Interviewer: The target is insect odorant-binding protein A10/Ejaculatory bulb-specific protein 3 from Cinara cedri: MNSSIALALFCLLSMHFGCPTAKPATDNDEEIKDVKEYLKRFDNLDVDQILSSDRLLDSHIKCYLNTAPCIPIARDLKRALPIVASNGCKDCNDIQIKNIKKALAYVKTKRAPEWTQMVALYDPTGTNLSKFLTD

The starting nanobody, numbered sequentially like the target, is: QVQLQESGGGLVQAGGSLRLSCVASGRTSGINVMVWFRQAPGKERKFVAAISPVRTYYAESVKGRFTISRDNAKNTVHLQMNSLKPEDTAVYYCHSRDTKRYLEYWGKGTQVTVSS

Co-folded model of the target and the binder:
Amino acid sequence: MNSSIALALFCLLSMHFGCPTAKPATDNDEEIKDVKEYLKRFDNLDVDQILSSDRLLDSHIKCYLNTAPCIPIARDLKRALPIVASNGCKDCNDIQIKNIKKALAYVKTKRAPEWTQMVALYDPTGTNLSKFLTD
Amino acid sequence: QVQLQESGGGLVQAGGSLRLSCVASGRTSGINVMVWFRQAPGKERKFVAAISPVRTYYAESVKGRFTISRDNAKNTVHLQMNSLKPEDTAVYYCHSRDTKRYLEYWGKGTQVTVSS
Repeated sequence: MNSSIALALFCLLSMHFGCPTAKPATDNDEEIKDVKEYLKRFDNLDVDQILSSDRLLDSHIKCYLNTAPCIPIARDLKRALPIVASNGCKDCNDIQIKNIKKALAYVKTKRAPEWTQMVALYDPTGTNLSKFLTD
Repeated sequence: QVQLQESGGGLVQAGGSLRLSCVASGRTSGINVMVWFRQAPGKERKFVAAISPVRTYYAESVKGRFTISRDNAKNTVHLQMNSLKPEDTAVYYCHSRDTKRYLEYWGKGTQVTVSS
């Protein structure tokens, strides 16, 4: 099949089912092979800035709950949620753990309905994220 | 990679029932949570139900009417929707995460329309 015809057909089909350019640039298809290296991108994250702004926190929470598009930093943090929930974030450093504890406590306290949905999505046993709240 | 394909949508009268299916194919070994979302026209996408190896979760708006279930042998999740209301009209999306590779996947959606 000639490349020009195949490309034209692909774009037409994509317009009915979503073009490949509609494939989210914010959705990482690339697997995380080195969890510690991935988490380093959050070493300079200002968690207090996020939590203190209702607008910014709403944007992050909607991204994590899959109810609105993600800004780039929220998309990256969303990918980290299963890591945090999987083993007490064994690969996190002390600063990251402190930030995780602060953020989770705030969301559970101030956004309880959203907290329940986050647990359903990212902590299906209900036993992993809560460990950051009692330690 | 993982592909998710929904089926079972359609037009149904209020009070009726539909059964949605989502089949996961490809490299599914890391898939342990399957989720249904829905999006009504002009509305934000909303959580409907989730199933893990140990429990199920439901949005309050569907509790008692919808049942999520899983056939691990076929890598398939189902959503049994009973007592359907016009408010349930939406595109229903299947969603999953690979917990080994930290990737997420979405199906293309299936339309459910509940008339009057």

Designer: All structures and outcomes here are computed predictions, not measurements, and real binding may differ.

Interviewer: What happens with the binder swaps Y57→L in CDR2 and R97→Y in CDR3?

Designer: The candidate ranks about level with the start, which remains the running best. Y57 rests against target A120 and P124 and hydrogen-bonds to the P124 backbone, whereas leucine only grazes T116, Q117 and A120. Tyrosine at 97 trades a backbone hydrogen bond with target L121 for contact with P82, which may offset the losses.

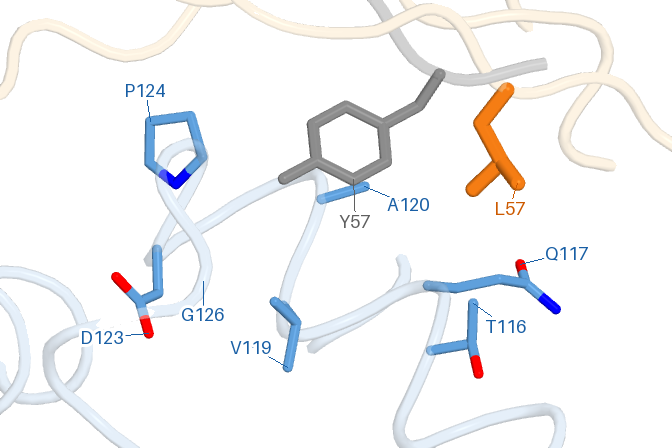
Y57→L near target A120 and P124, with the old side chain gray, the new one orange and target residues blue. Each close-up shows one of several predicted models, with close polar atoms joined by dashes; the text follows the consensus of the predictions, so the two can differ.

Interviewer: And Y57→D with L103→G in CDR3?

Designer: Predicted affinity falls, and the complex is too uncertain to read new contacts. Aspartate puts a charge where a ring met nonpolar target A120 and P124, while glycine removes the side chain lying along target D29, E30 and E31. Either could hurt.

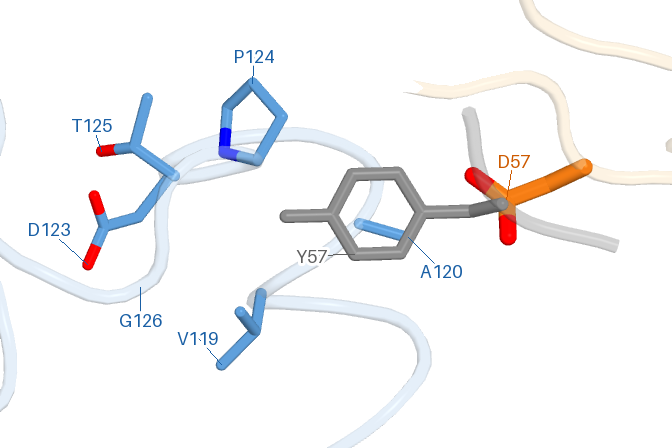
Y57→D beside target A120, D123 and P124.

Interviewer: How about V35→R in CDR1 with Y57→F?

Designer: That ranks far worse, with no reliable placement. Binder V35 touches target L121, a greasy neighbor that probably suits a long, charged arginine poorly. Phenylalanine also lacks tyrosine's hydrogen-bonding hydroxyl, so the blame can't be assigned.

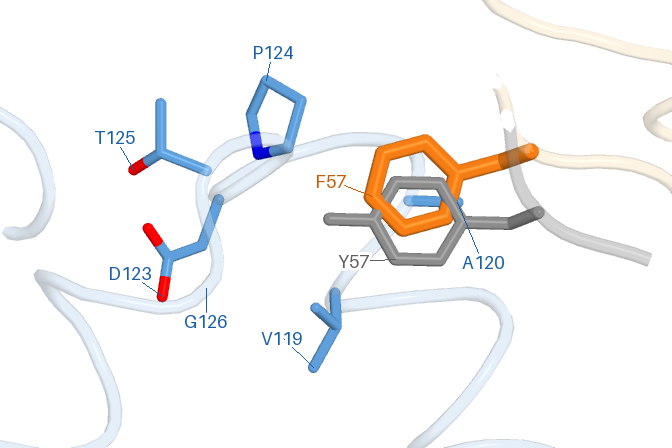
Y57→F beside target A120 and P124.

Interviewer: What do R97→Y and R101→F do in CDR3?

Designer: They leave predicted affinity about unchanged. Tyrosine keeps the contact with target Y122, and phenylalanine the one with E31. The hydrogen bonds to the target backbone at L121 and I32 disappear, so these seem dispensable or compensated here.

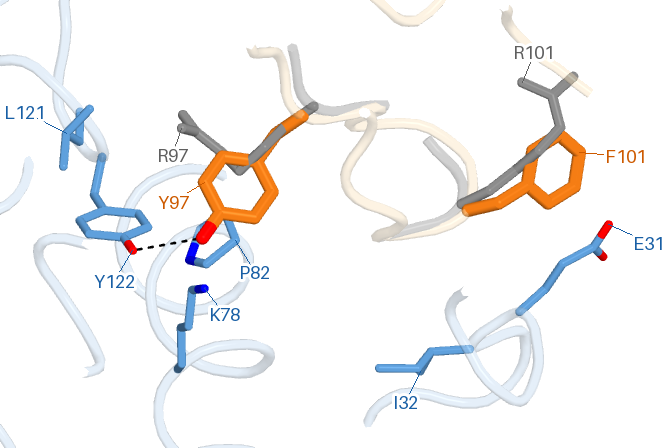
R97→Y and R101→F with target E31, I32, L121 and Y122.

Interviewer: And R97→N with R101→I?

Designer: It's another approximate tie. Asparagine only brushes target L121 and Y122, while isoleucine still leans on E31. The starting design apparently needs neither arginine.

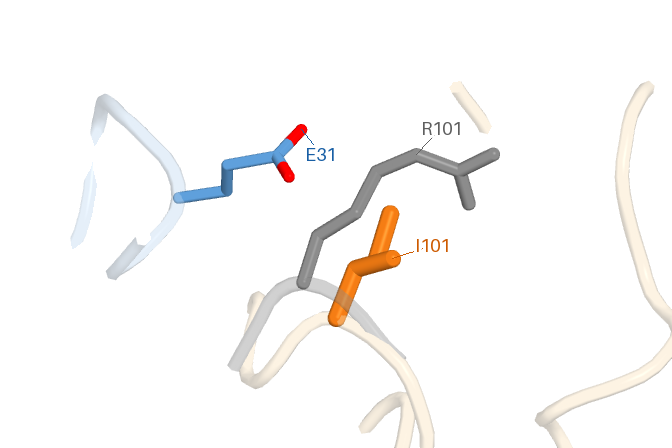
R101→I next to target E31.

Interviewer: What about Y57→R and R97→A?

Designer: This candidate comes out behind in the prediction, and its binding arrangement is uncertain. It gives up the ring against target P124 and the reach to L121 and Y122. Both positions have tolerated other residues, so the cause may be these particular replacements or their combination.

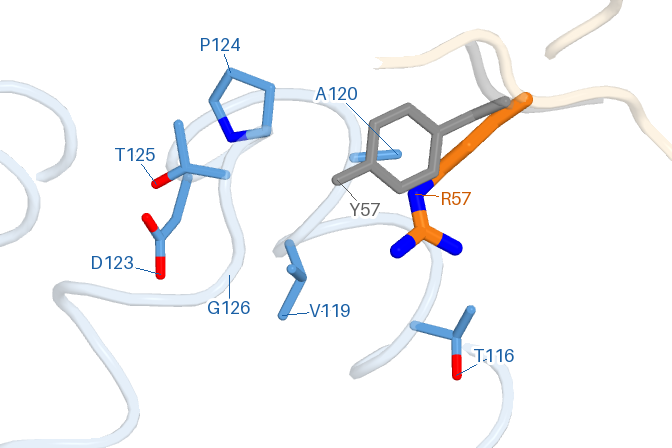
Y57→R near target A120, D123 and P124.

Interviewer: How do V33→T in CDR1 and S52→T in CDR2 fare?

Designer: The ranking hardly moves. Binder T33 makes fainter contact with target P124 than valine does, while T52 keeps its contact and adds a hydrogen bond to that backbone. Binder R55 and Y102 lose hydrogen bonds and R45 gains one, so the changes may cancel.

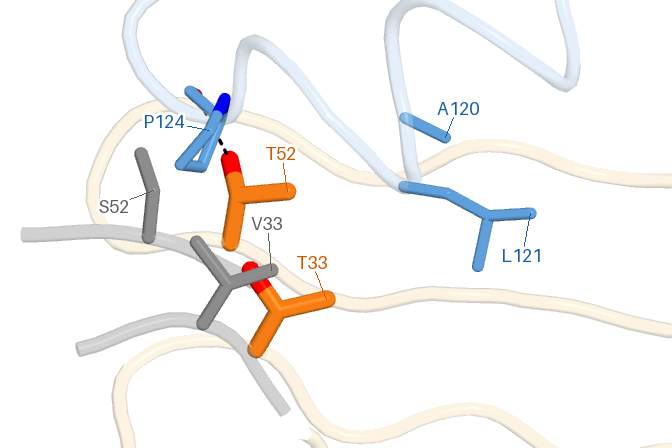
S52→T and V33→T around target A120, L121 and P124.

Interviewer: And R97→E with L103→G?

Designer: Predicted affinity falls sharply, and no trustworthy complex emerges. Glutamate reverses the charge beside target L121 and Y122, and glycine strips away the side chain along D29 to E31. Both candidates with G103 lose, which casts suspicion on it, though each carries another swap.

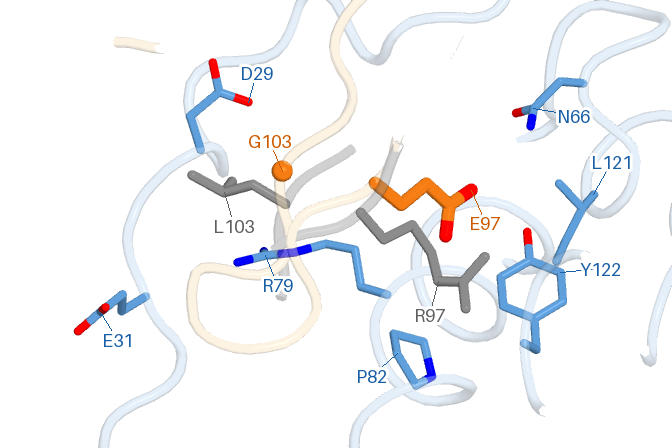
R97→E and L103→G with target D29, E31, L121 and Y122.

Interviewer: What comes of H95→P and Y102→W, both in CDR3?

Designer: The pair ranks worse, without a dependable placement, so the start is still the running best. Binder H95 only skims target N66, but proline could distort the base of the loop. Y102 nestles among target I32, V35, P82 and I83, where tryptophan may be too bulky.

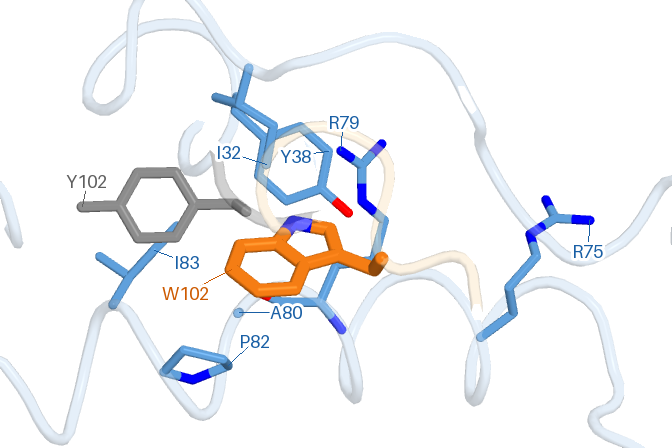
Y102→W, laid onto the earlier design's pose, near target I32, R79, P82 and I83.

Interviewer: How about V54→Y in CDR2 with Y102→F?

Designer: Predicted affinity rises sharply, and this becomes the running best. Valine at 54 touches target T125, while tyrosine reaches P124 as well. F102 stays against target P82 and I83 and adds S86, though it leaves I32, V35 and the backbone bond to R79. Shedding the hydroxyl may suit that largely nonpolar patch, but the two swaps share the credit.

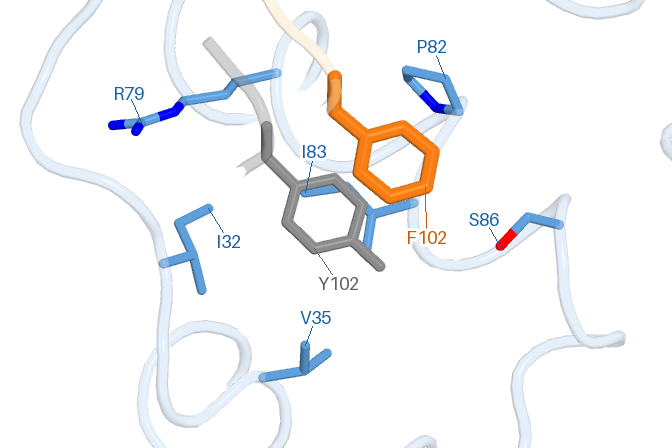
Y102→F among target I32, V35, P82, I83 and S86.

Interviewer: From there, what do R97→I and L103→Y do?

Designer: They come out far behind in the prediction. Isoleucine keeps target Y122 but loses L121, including the hydrogen bond. Leucine at 103 touches target N28 in the running best, whereas tyrosine only grazes D29 to E31 and R79. The binder also repositions, perhaps to accommodate the larger ring.

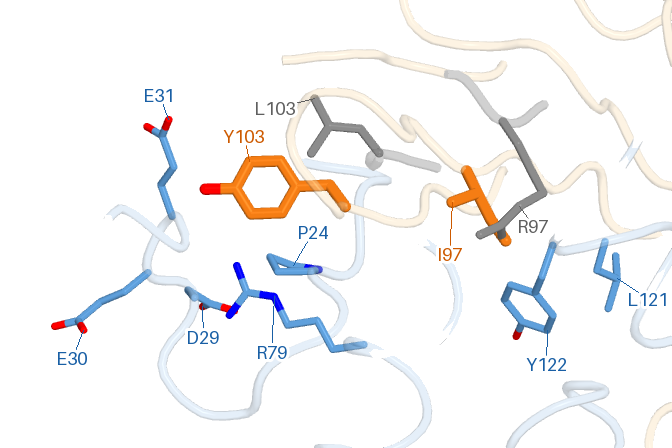
R97→I and L103→Y with target D29, E30, E31, L121 and Y122.

Interviewer: And R55→G in CDR2 with F102→Y?

Designer: That ranks far worse than the running best. Glycine gives up R55's hydrogen bond to the target T125 backbone and makes no lasting contact. Y102 recovers its original contacts and loses target S86 as the binder shifts. This fits a preference for phenylalanine, but losing the arginine could explain it too.

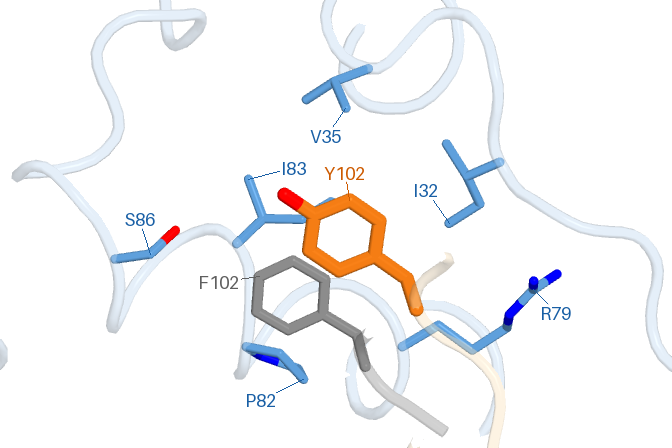
F102→Y among target I32, V35, R79, P82, I83 and S86.

Interviewer: What about Y54→Q with Y57→K?

Designer: Predicted affinity drops a long way. Glutamine keeps target T125 but loses P124, and lysine keeps A120 but loses T116. Flexible polar chains probably cover this surface less well than rings do, even though binder R55 gains contact with it.

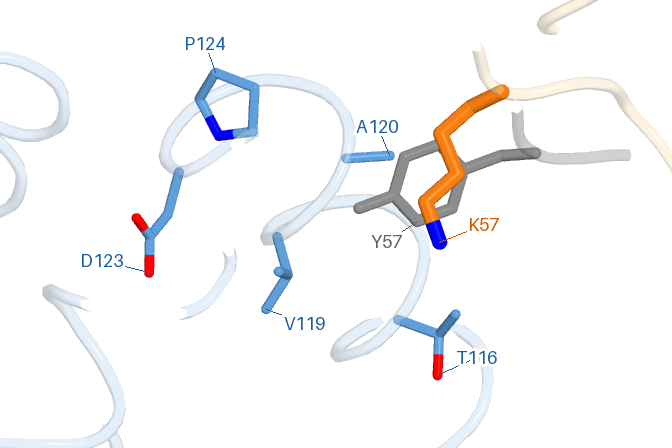
Y57→K near target T116, A120 and P124.

Interviewer: How does Y54→V fare with T99→F in CDR3?

Designer: It comes out ahead in the prediction and becomes the running best. Binder T99 has no consistent partner, but phenylalanine reaches target P82, Y122 and P124, all rings suited to nonpolar contact. Position 54 returns to valine and touches only target T125, so the new ring is the likelier source of the gain. Evidently Y54 is not essential.

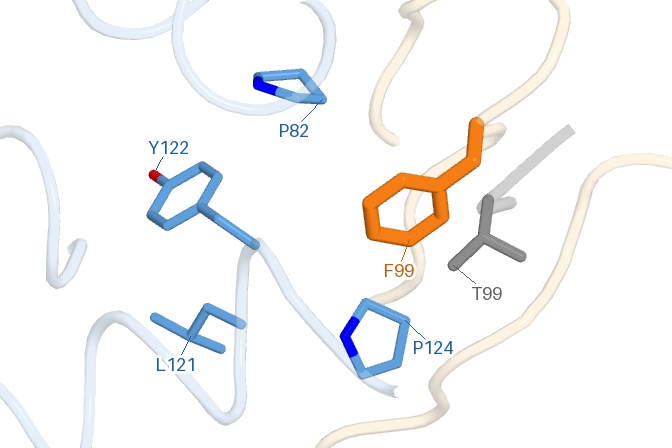
T99→F near target P82, Y122 and P124.

Interviewer: And P53→T in CDR2 with R97→W?

Designer: The candidate ranks better and takes over as the running best. Arginine touches target P82 and Y122, hydrogen-bonding to the latter. Tryptophan forgoes that bond but spreads across K78, R79, P82 and Y122, and its broad, neutral ring plausibly suits the hydrocarbon stems of the two basic residues. Position 53 loses a faint touch on target P124, though threonine might help through loop shape.

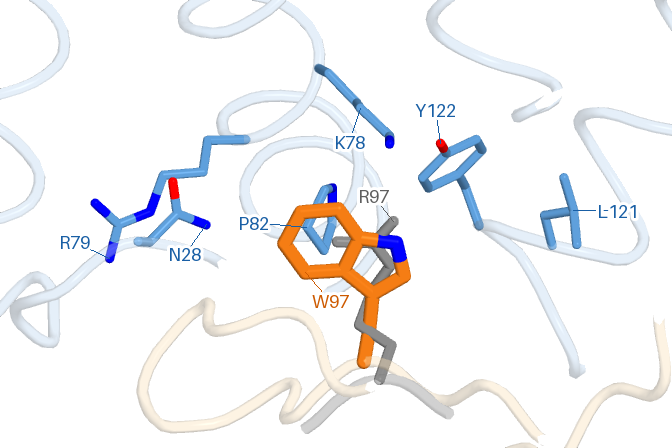
R97→W among target K78, R79, P82 and Y122.

Interviewer: What happens with Y57→L and E104→M in CDR3?

Designer: Predicted affinity falls steeply. Leucine contacts target T116, Q117 and A120 but loses the hydrogen bond to P124. Methionine touches target D27 and K78 and makes a backbone bond with N28, but cannot keep glutamate's salt bridge to K78. Binder R27's bridge to target E31 also goes. Since Y57→L was tolerated earlier, I suspect the lost charge pairs, although the background differs.

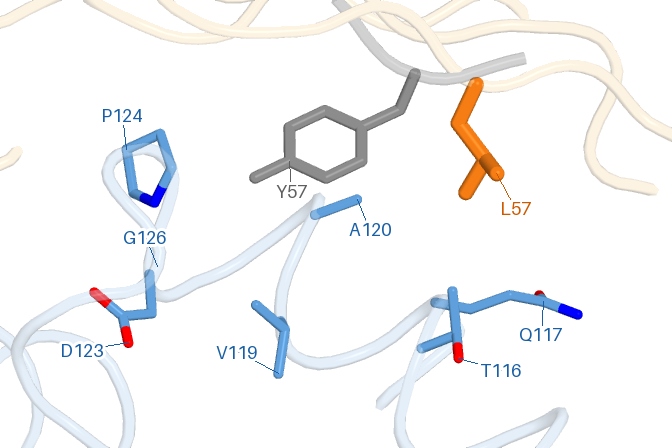
Y57→L near target T116, Q117, A120 and P124.

Interviewer: And R101→K with F102→I?

Designer: This ranks worse, so the running best stands. Lysine preserves the contacts with target E31 and I32. In the running best, F102 meets target I32, V35, P82 and I83, and isoleucine exchanges V35 for contact with R79. Elsewhere, binder R27 loses target E31 and binder F47 loses L121. Isoleucine may fill the patch less well, but such similar local contacts don't settle the cause.

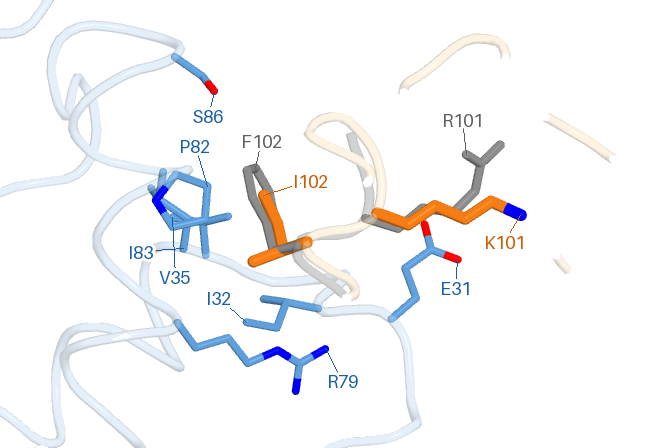
F102→I and R101→K with target E31, I32, V35, P82 and I83.

Interviewer: Which design is best overall?

Designer: The one carrying P53→T, R97→W, T99→F and Y102→F. It ranks far better than the start, with a confidently predicted interface, and its sequence is: QVQLQESGGGLVQAGGSLRLSCVASGRTSGINVMVWFRQAPGKERKFVAAISTVRTYYAESVKGRFTISRDNAKNTVHLQMNSLKPEDTAVYYCHSWDFKRFLEYWGKGTQVTVSS

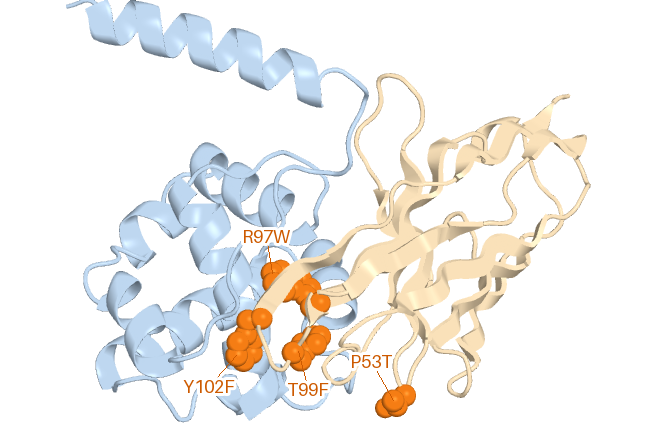
The whole final complex, target pale blue and binder pale orange, with side chains that differ from the start as orange spheres.

Interviewer: So what does this target want from a binder?

Designer: The predictions favor aromatic CDR3 side chains around target P82: W97 and F99 bridging to Y122, and F102 against I32, V35 and I83. Binder V35, F37 and F47 supply nonpolar cover for target L121. Along the target's P124 and T125, binder S52, R55 and Y57 offer hydrogen bonds to the backbone. Salt bridges complete the interface, from binder R27, E44 and E104 to target E31, K62 and K78 respectively.

Because the swaps come in pairs, the cautions are tentative. The predictions disfavor charge at binder 35 or 57, glutamate at 97, glycine at 55, proline at 95 and losing the acid at 104. They also favor keeping leucine over glycine or tyrosine at 103, and phenylalanine over a bulkier or nonaromatic side chain at 102.